# A minibinder against a putative lumazine-binding protein

The starting design is an 89-residue minibinder that sets its first and third helices against a helix and nearby loops of its target, a putative lumazine-binding protein from Burkholderiales. None of these binders has been made or assayed; all structures and binding effects are predictions.

Target: MSFNKNINSIADYEEVKTVIEKGYLKGAIEGNFDLVMTTFHPDATMYGYSEGSLTSGSIRNLADYIEQFGPSKNMTTRIDVLSMTPTTATVRIELENAACGKNYTDYHQLIKLDGKWKVVSKLFHMYD

Starting design: SVGEKNFAFVERLEKLAAPLDPDVREDIMARARERARRGAEKGLEIQYFASSFFKGLRALRDEGPVDPERARALFEDLLDEFQRALDAQ

Predicted structure:
Amino acid sequence: MSFNKNINSIADYEEVKTVIEKGYLKGAIEGNFDLVMTTFHPDATMYGYSEGSLTSGSIRNLADYIEQFGPSKNMTTRIDVLSMTPTTATVRIELENAACGKNYTDYHQLIKLDGKWKVVSKLFHMYD
Amino acid sequence: SVGEKNFAFVERLEKLAAPLDPDVREDIMARARERARRGAEKGLEIQYFASSFFKGLRALRDEGPVDPERARALFEDLLDEFQRALDAQ
Repeated sequence: MSFNKNINSIADYEEVKTVIEKGYLKGAIEGNFDLVMTTFHPDATMYGYSEGSLTSGSIRNLADYIEQFGPSKNMTTRIDVLSMTPTTATVRIELENAACGKNYTDYHQLIKLDGKWKVVSKLFHMYD
Repeated sequence: SVGEKNFAFVERLEKLAAPLDPDVREDIMARARERARRGAEKGLEIQYFASSFFKGLRALRDEGPVDPERARALFEDLLDEFQRALDAQ
């Protein structure tokens, strides 16, 4: 049984990882929200608790984060593709030492749109 | 270092102060730099006391062009937050 038992190609798997690595993660590390957005659909949402308060709504919350805390220049990351179909993907990302000094686990849902993978939903947990 | 982080944060704040009248902006930013310097002396990273400011700024931006007087109020509240954090040290 394959990594995802219905995985369509190694190329799609690598492309999903690359889209997240070169947009979201590289953009966060550099403090470049425009680069972050290359991973995300413009209508993407995010949800998660920060210091007991729910962050919800637009992915634009990441722009606020970058404005406040700056680049996550010392952050280390791991991407785990949990499941894929020809048009969808579920990815878990571990993030250590983000700009705010916290660690995170992200769950991202992706869609293949016009031949390109985009994140449409980010769900995150902030560790104390 | 804490000083490098504080002054980098103040540089980011200066870009956000564009809606303020020039004389108000100059005063606000001088006070922000003073808070950053004192924070560095005490090992206090002032950016951690800015969450309410960024929530408020996003709300103003969502309403349309940012009203300078409402932006000024946000910056004044931010400076007070920094002062309270410094006083607690």

From binder helix 1, F9 rests on target Q68, while R12 hydrogen-bonds to the backbone of target E67 and Q68. On helix 3, Q47, S51 and F54 also surround Q68, and Y48 meets target F69 and C100. Binder R58 and R61 form salt bridges with target D64 and E67, respectively.

Each variant mutates the reference, the best binder so far, and is compared with it.

## F9H + A50E

Binder F9 lies against target Q68, which A50 only grazes. F9H + A50E is expected to weaken the complex greatly. No reliable pose emerges, and the starting design stays the reference. Either reduced nonpolar contact or a charge crowded beside Q68 could be responsible.

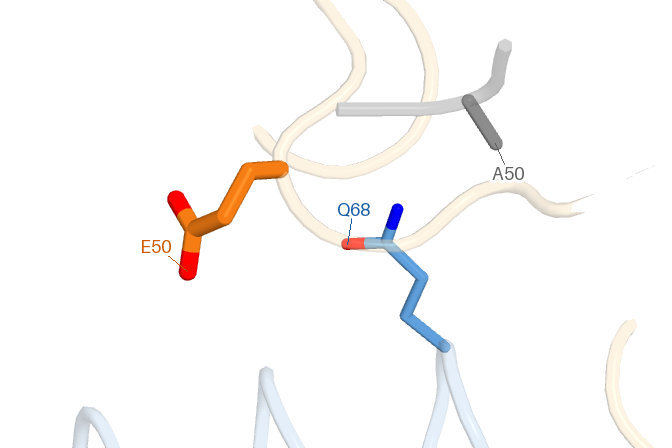
A50E overlaid on the reference pose near target Q68, with the old side chain gray, the new one orange and the target blue. Here and below, any dashes link polar atoms that lie close in one sampled model; only those that persist from model to model count as bonds in the text.

## Y48Q + A71L

Binder Y48 leans on target F69 and C100 and hydrogen-bonds to the C100 backbone; A71, on helix 4, has no lasting target contact. Predicted affinity after these mutations is improved, and the variant becomes the reference. Q48 keeps the hydrogen bond without the packing, suggesting that the ring is dispensable. L71 stays off the interface, though it may contribute through the fold.

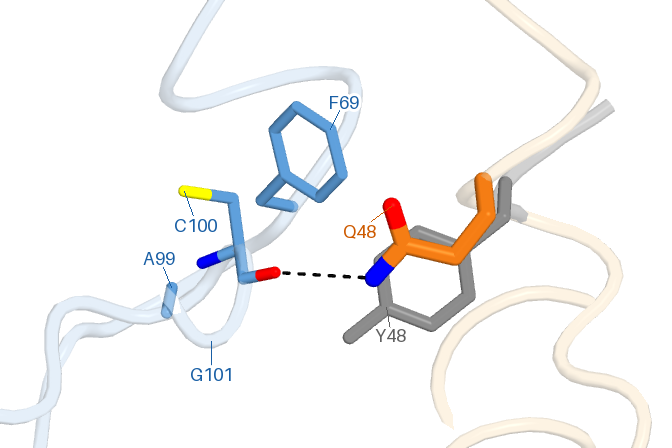
Y48Q beside target F69, A99, C100 and G101.

## R12T + Q47S

Binder R12 bonds to the backbone of target E67 and Q68, while Q47 touches target F69 and bonds to Q68 through its own backbone. For this variant, modelled binding strength persists at about the same level, so the reference stands. S47 preserves both contacts. T12 merely brushes E67, but a new bond from binder K5 to the target A99 backbone may compensate.

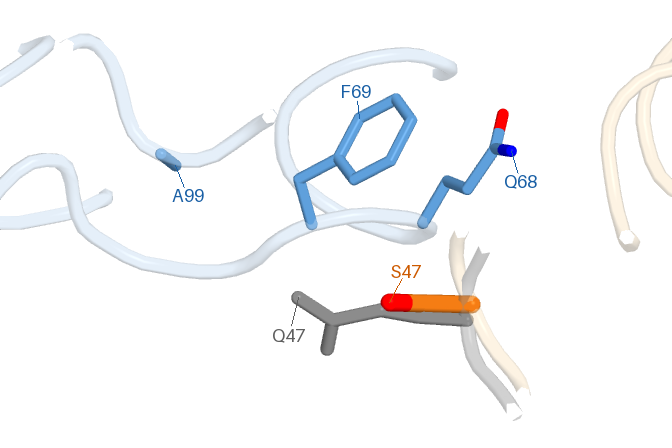
Q47S with target Q68, F69 and A99.

## A8E + A73R

Neither binder alanine contacts the target steadily. Compared with the reference, the pair produces roughly equivalent predicted binding and is not kept. E8 gains a salt bridge to target K73, while binder R73 finds no partner. An exposed ion pair may barely repay the cost of displacing water.

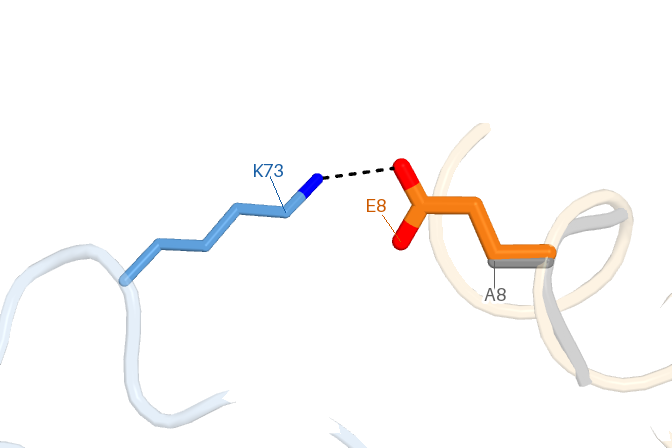
A8E and target K73.

## R12E + Q48W + S51R + R61S

Binder R12 and Q48 bond to the target backbone, S51 bonds to target Q68, and R61 pairs with target E67. These mutations are expected to weaken the complex severely and are discarded. The binder cannot be placed with confidence. Among several plausible causes, glutamate cannot donate hydrogen bonds to backbone carbonyls, and serine cannot replace a salt bridge.

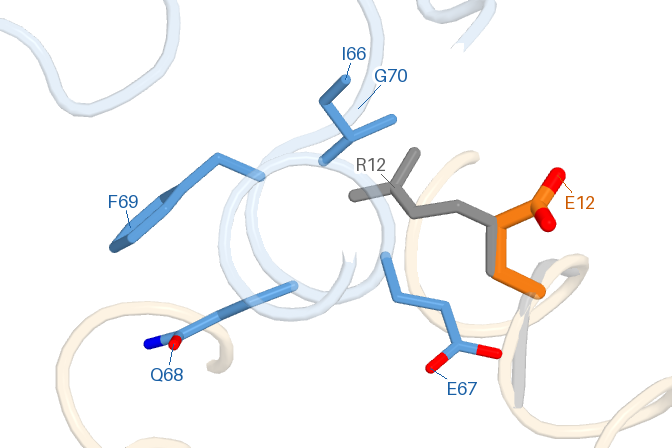
R12E overlaid on the reference pose, with target I66 through G70.

## F9N + R58D

Binder F9 contacts target Q68; R58 lies along target D64 and pairs with its charge. Computed affinity after the change is sharply reduced, and the reference holds. The pose is uncertain, but aspartate would probably repel D64, and asparagine offers little of the ring's packing surface.

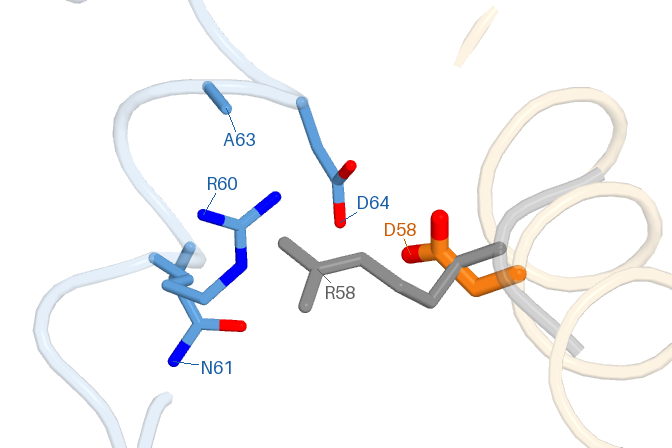
R58D superimposed on the reference pose near target R60, N61 and D64.

## A50K + R58L

In the reference, binder A50 nestles against target Q68, and R58 bridges to target D64. For this variant, predicted binding strength shrinks drastically, and neither mutation is retained. No dependable pose results. Leucine cannot form the bridge, and lysine may be too long for the alanine's space.

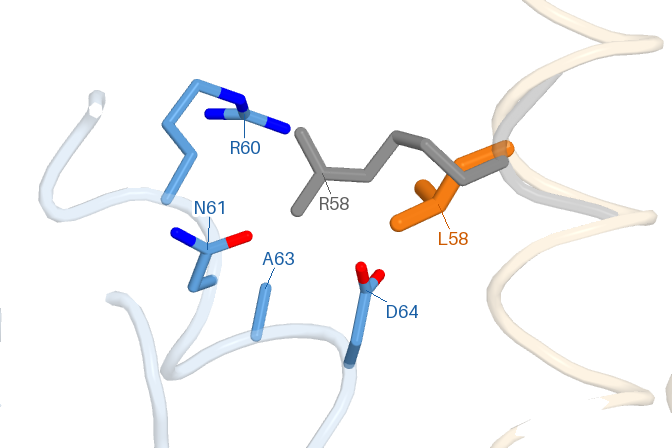
R58L overlaid on the reference pose near target R60, N61 and D64.

## Q48E + L57N + R58F + R61K

Binder Q48 bonds to target C100, L57 skims target E67, and the two arginines pair with target D64 and E67. Relative to the reference, this set produces far looser modelled binding and is dropped. Its contacts are unresolved. Removing a positive charge and adding a negative one probably suits this acidic patch poorly.

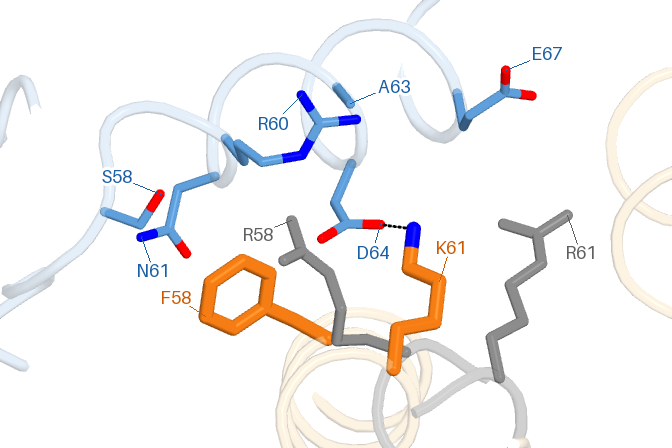
R58F + R61K facing target R60, N61, D64 and E67.

## F9L + R58K

Binder F9 packs against target Q68, and R58 against target D64. The two mutations are expected to weaken the complex markedly, so the reference remains. L9 and K58 hardly reach those partners, and the salt bridge disappears. Preserving hydrophobicity and charge is apparently insufficient; shape and reach may matter at either site.

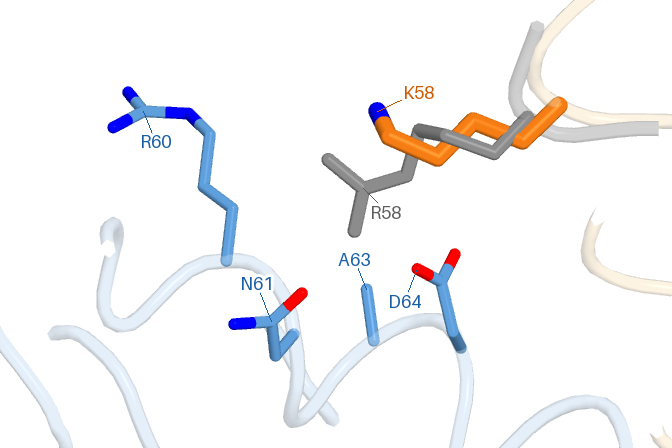
R58K with target R60, N61, A63 and D64.

## F9I + R12K + F54M + R58L

Binder F9, R12 and F54 gather around target E67 and Q68, while R58 holds target D64. Predicted affinity after these mutations is much reduced, and the set is rejected. Without a credible pose the cause is unclear, although losing two aromatic rings and a salt bridge is plausibly costly.

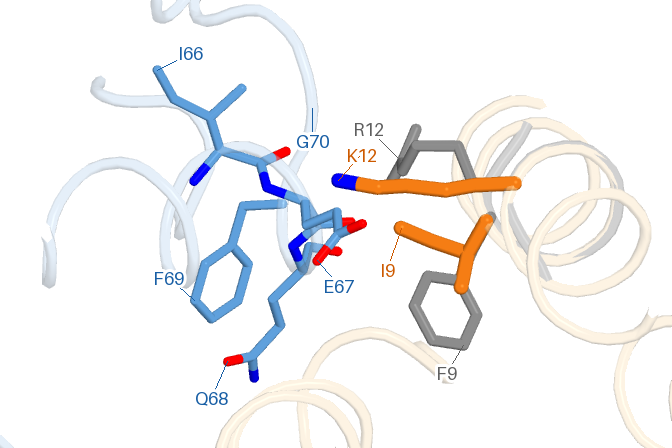
R12K + F9I laid over the reference pose, with target I66 through G70.

## L16Y + A50Q + S51H + R58Q

Binder L16 grazes target E67, A50 and S51 meet target Q68, and R58 pairs with target D64. Here computed binding strength shrinks steeply, leaving the reference in place. No clear binding geometry appears. Larger residues may crowd Q68, while neutral glutamine forfeits the charge attraction to D64.

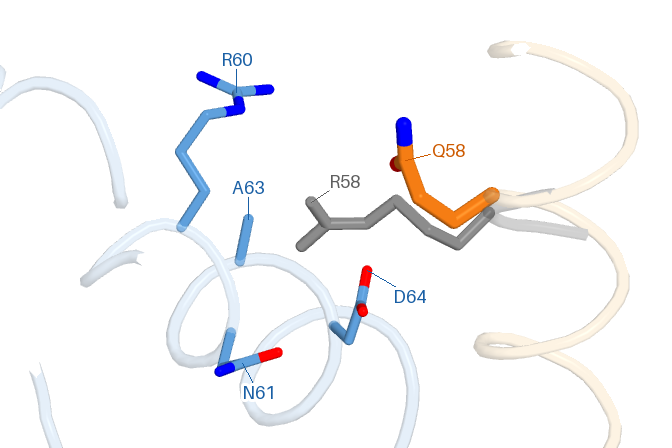
R58Q superimposed on the reference pose beside target R60, N61 and D64.

## F9N + L16E + A50V + S51K

Binder F9, A50 and S51 all contact target Q68, with L16 at the fringe of target E67. Against the reference, the combination produces much looser predicted binding and is set aside. The pose is unreliable, but the mutations probably disrupt the fit around Q68, and E16 could repel E67.

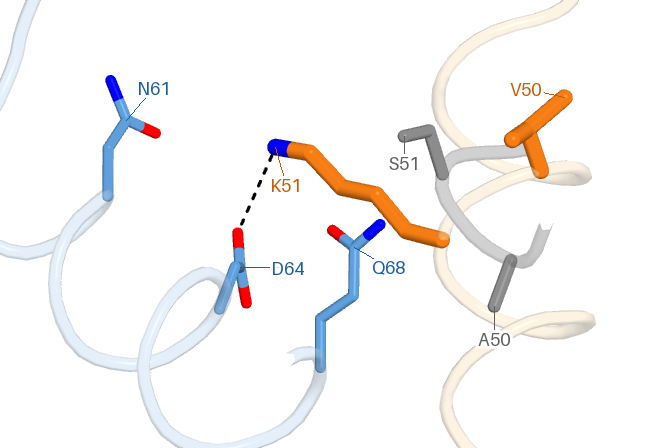
S51K + A50V near target N61, D64 and Q68.

## R12K + I46M

Binder R12 hydrogen-bonds to the backbone of target E67 and Q68; I46 has no persistent target contact. The pair is expected to strengthen the complex and is carried forward as the reference. K12 keeps both bonds, and M46 remains off the interface. Binder Q48 gains packing against target F69, while F9 loses its packing and S51 its hydrogen bond with Q68. Lysine may suit the carbonyls exposed at the end of the target helix, but these mixed changes do not show which mutation helps.

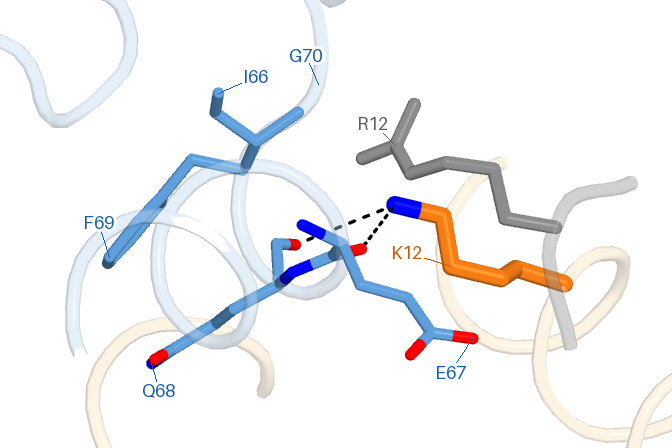
R12K beside target I66 through G70.

## K12M + Q47E

Binder K12 engages the target backbone, and Q47 meets target Q68 and F69. Modelled affinity after this pair is greatly reduced, and neither mutation is adopted. No trustworthy pose is found. Methionine cannot supply lysine's hydrogen bonds, and glutamate brings negative charge toward an already acidic helix; either could matter.

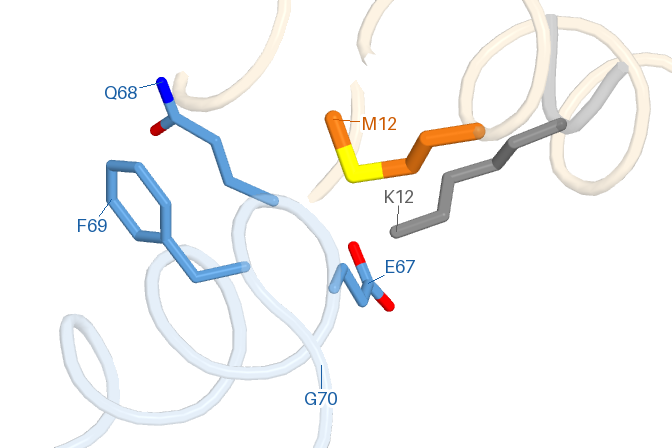
K12M with target E67 through G70.

## K12Q + D62R

Binder K12 bonds to the backbone of target E67 and Q68, and D62 forms a salt bridge with target R60. For this variant, predicted binding strength shrinks sharply, so the reference is retained. Q12 keeps only the E67 bond, and R62 loses contact. Binder Q47 gains a bond to the Q68 backbone, and binder R58 no longer sits near the like charge of R60, but these changes apparently cannot offset the losses.

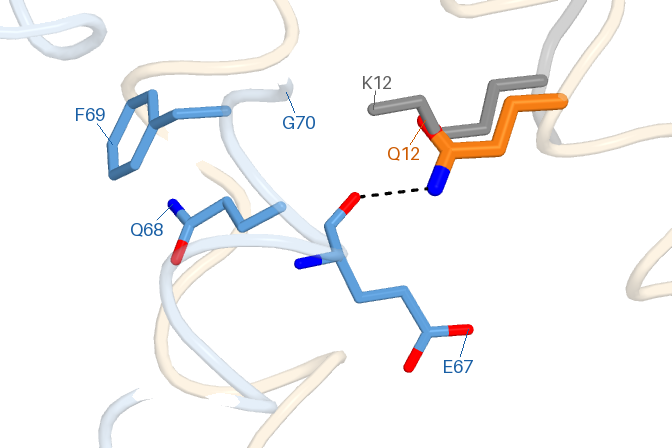
K12Q next to target E67 through G70.

## Q47I + R61K

Binder Q47 contacts target Q68 and F69, while R61 pairs with target E67. Compared with the reference, these mutations produce looser computed binding and are not kept. I47 preserves its contacts and adds packing against Q68, but K61 makes no bridge, perhaps for lack of reach. Binder K12 and A50 also lose their hold on Q68, which may add to the cost.

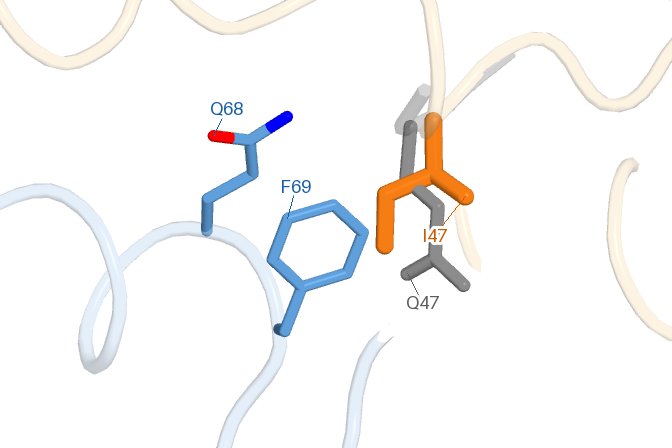
Q47I against target Q68 and F69.

## L16E + A50I + L57M + D62Y

Both binder leucines lightly touch target E67, A50 sits against target Q68, and D62 bridges to target R60. This combination is expected to weaken the complex greatly and is discarded. The pose is undetermined. Likely liabilities include a branched side chain crowding Q68, a lost bridge and an acid near E67.

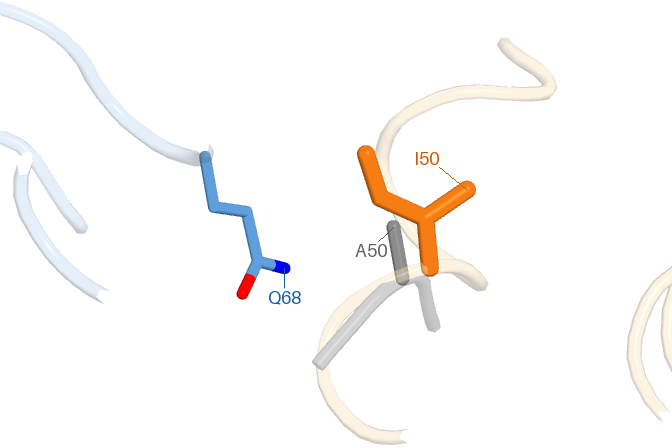
A50I beside target Q68.

## F9I + L57F

Binder F9 now only brushes target Q68, as L57 does target E67. Predicted affinity after the change is severely reduced, and the reference stands. No convincing pose emerges. Such faint contacts do not explain the loss; disturbed packing between the binder's own helices is one possibility.

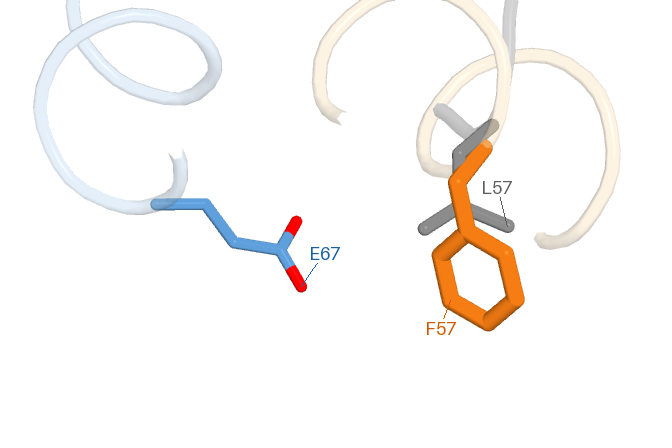
L57F overlaid on the reference pose near target E67.

## G3A + D77A + F82Y + Q83E

Binder G3 lies on helix 1 and the other three on helix 4, all without steady target contacts. For this variant, modelled binding strength grows, and it becomes the reference. The new residues also stay off the interface, so contacts offer no explanation. Alanine favors helices more than glycine or aspartate does and might steady the fold.

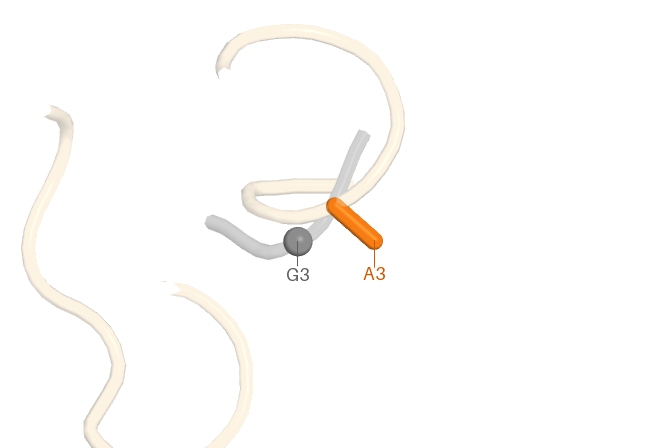
G3A, with no target residue near enough to show.

## The resulting design

The best design overall carries G3A + R12K + I46M + Y48Q + A71L + D77A + F82Y + Q83E. It is predicted to bind far better than the start, with a confidently modelled interface.

Final design: SVAEKNFAFVEKLEKLAAPLDPDVREDIMARARERARRGAEKGLEMQQFASSFFKGLRALRDEGPVDPERLRALFEALLDEYERALDAQ

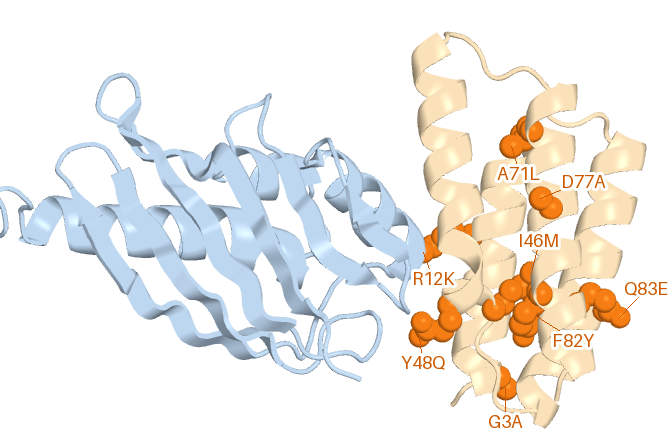
The final complex, with the target pale blue, the binder pale orange and side chains that differ from the start as orange spheres.

## What this target wants from a binder

The predictions favor matching the charges along the target helix: binder R58 with target D64, R61 with target E67, and D62 with target R60. Binder R58 also hydrogen-bonds to target N61 and lies against R60 despite their like charges. Every variant replacing one of these three binder residues fares worse, even with lysine for arginine, although each also carries other mutations.

Around target Q68, the favored arrangement is a small A50 and an aromatic F54, with F9 retained despite its slight final contact. At binder position 12, lysine or arginine can bond to the backbone of both E67 and Q68, though one threonine variant holds level, possibly through a compensating contact. Binder position 47 bonds through its backbone and accommodates glutamine or serine, while glutamine suffices at 48 to reach the target C100 backbone.

The predictions disfavor combinations that enlarge A50, replace F9 or break the three salt bridges. Most retained mutations lie outside the interface, so the supporting helices appear to offer more room for change than the residues facing target D64, E67 and Q68.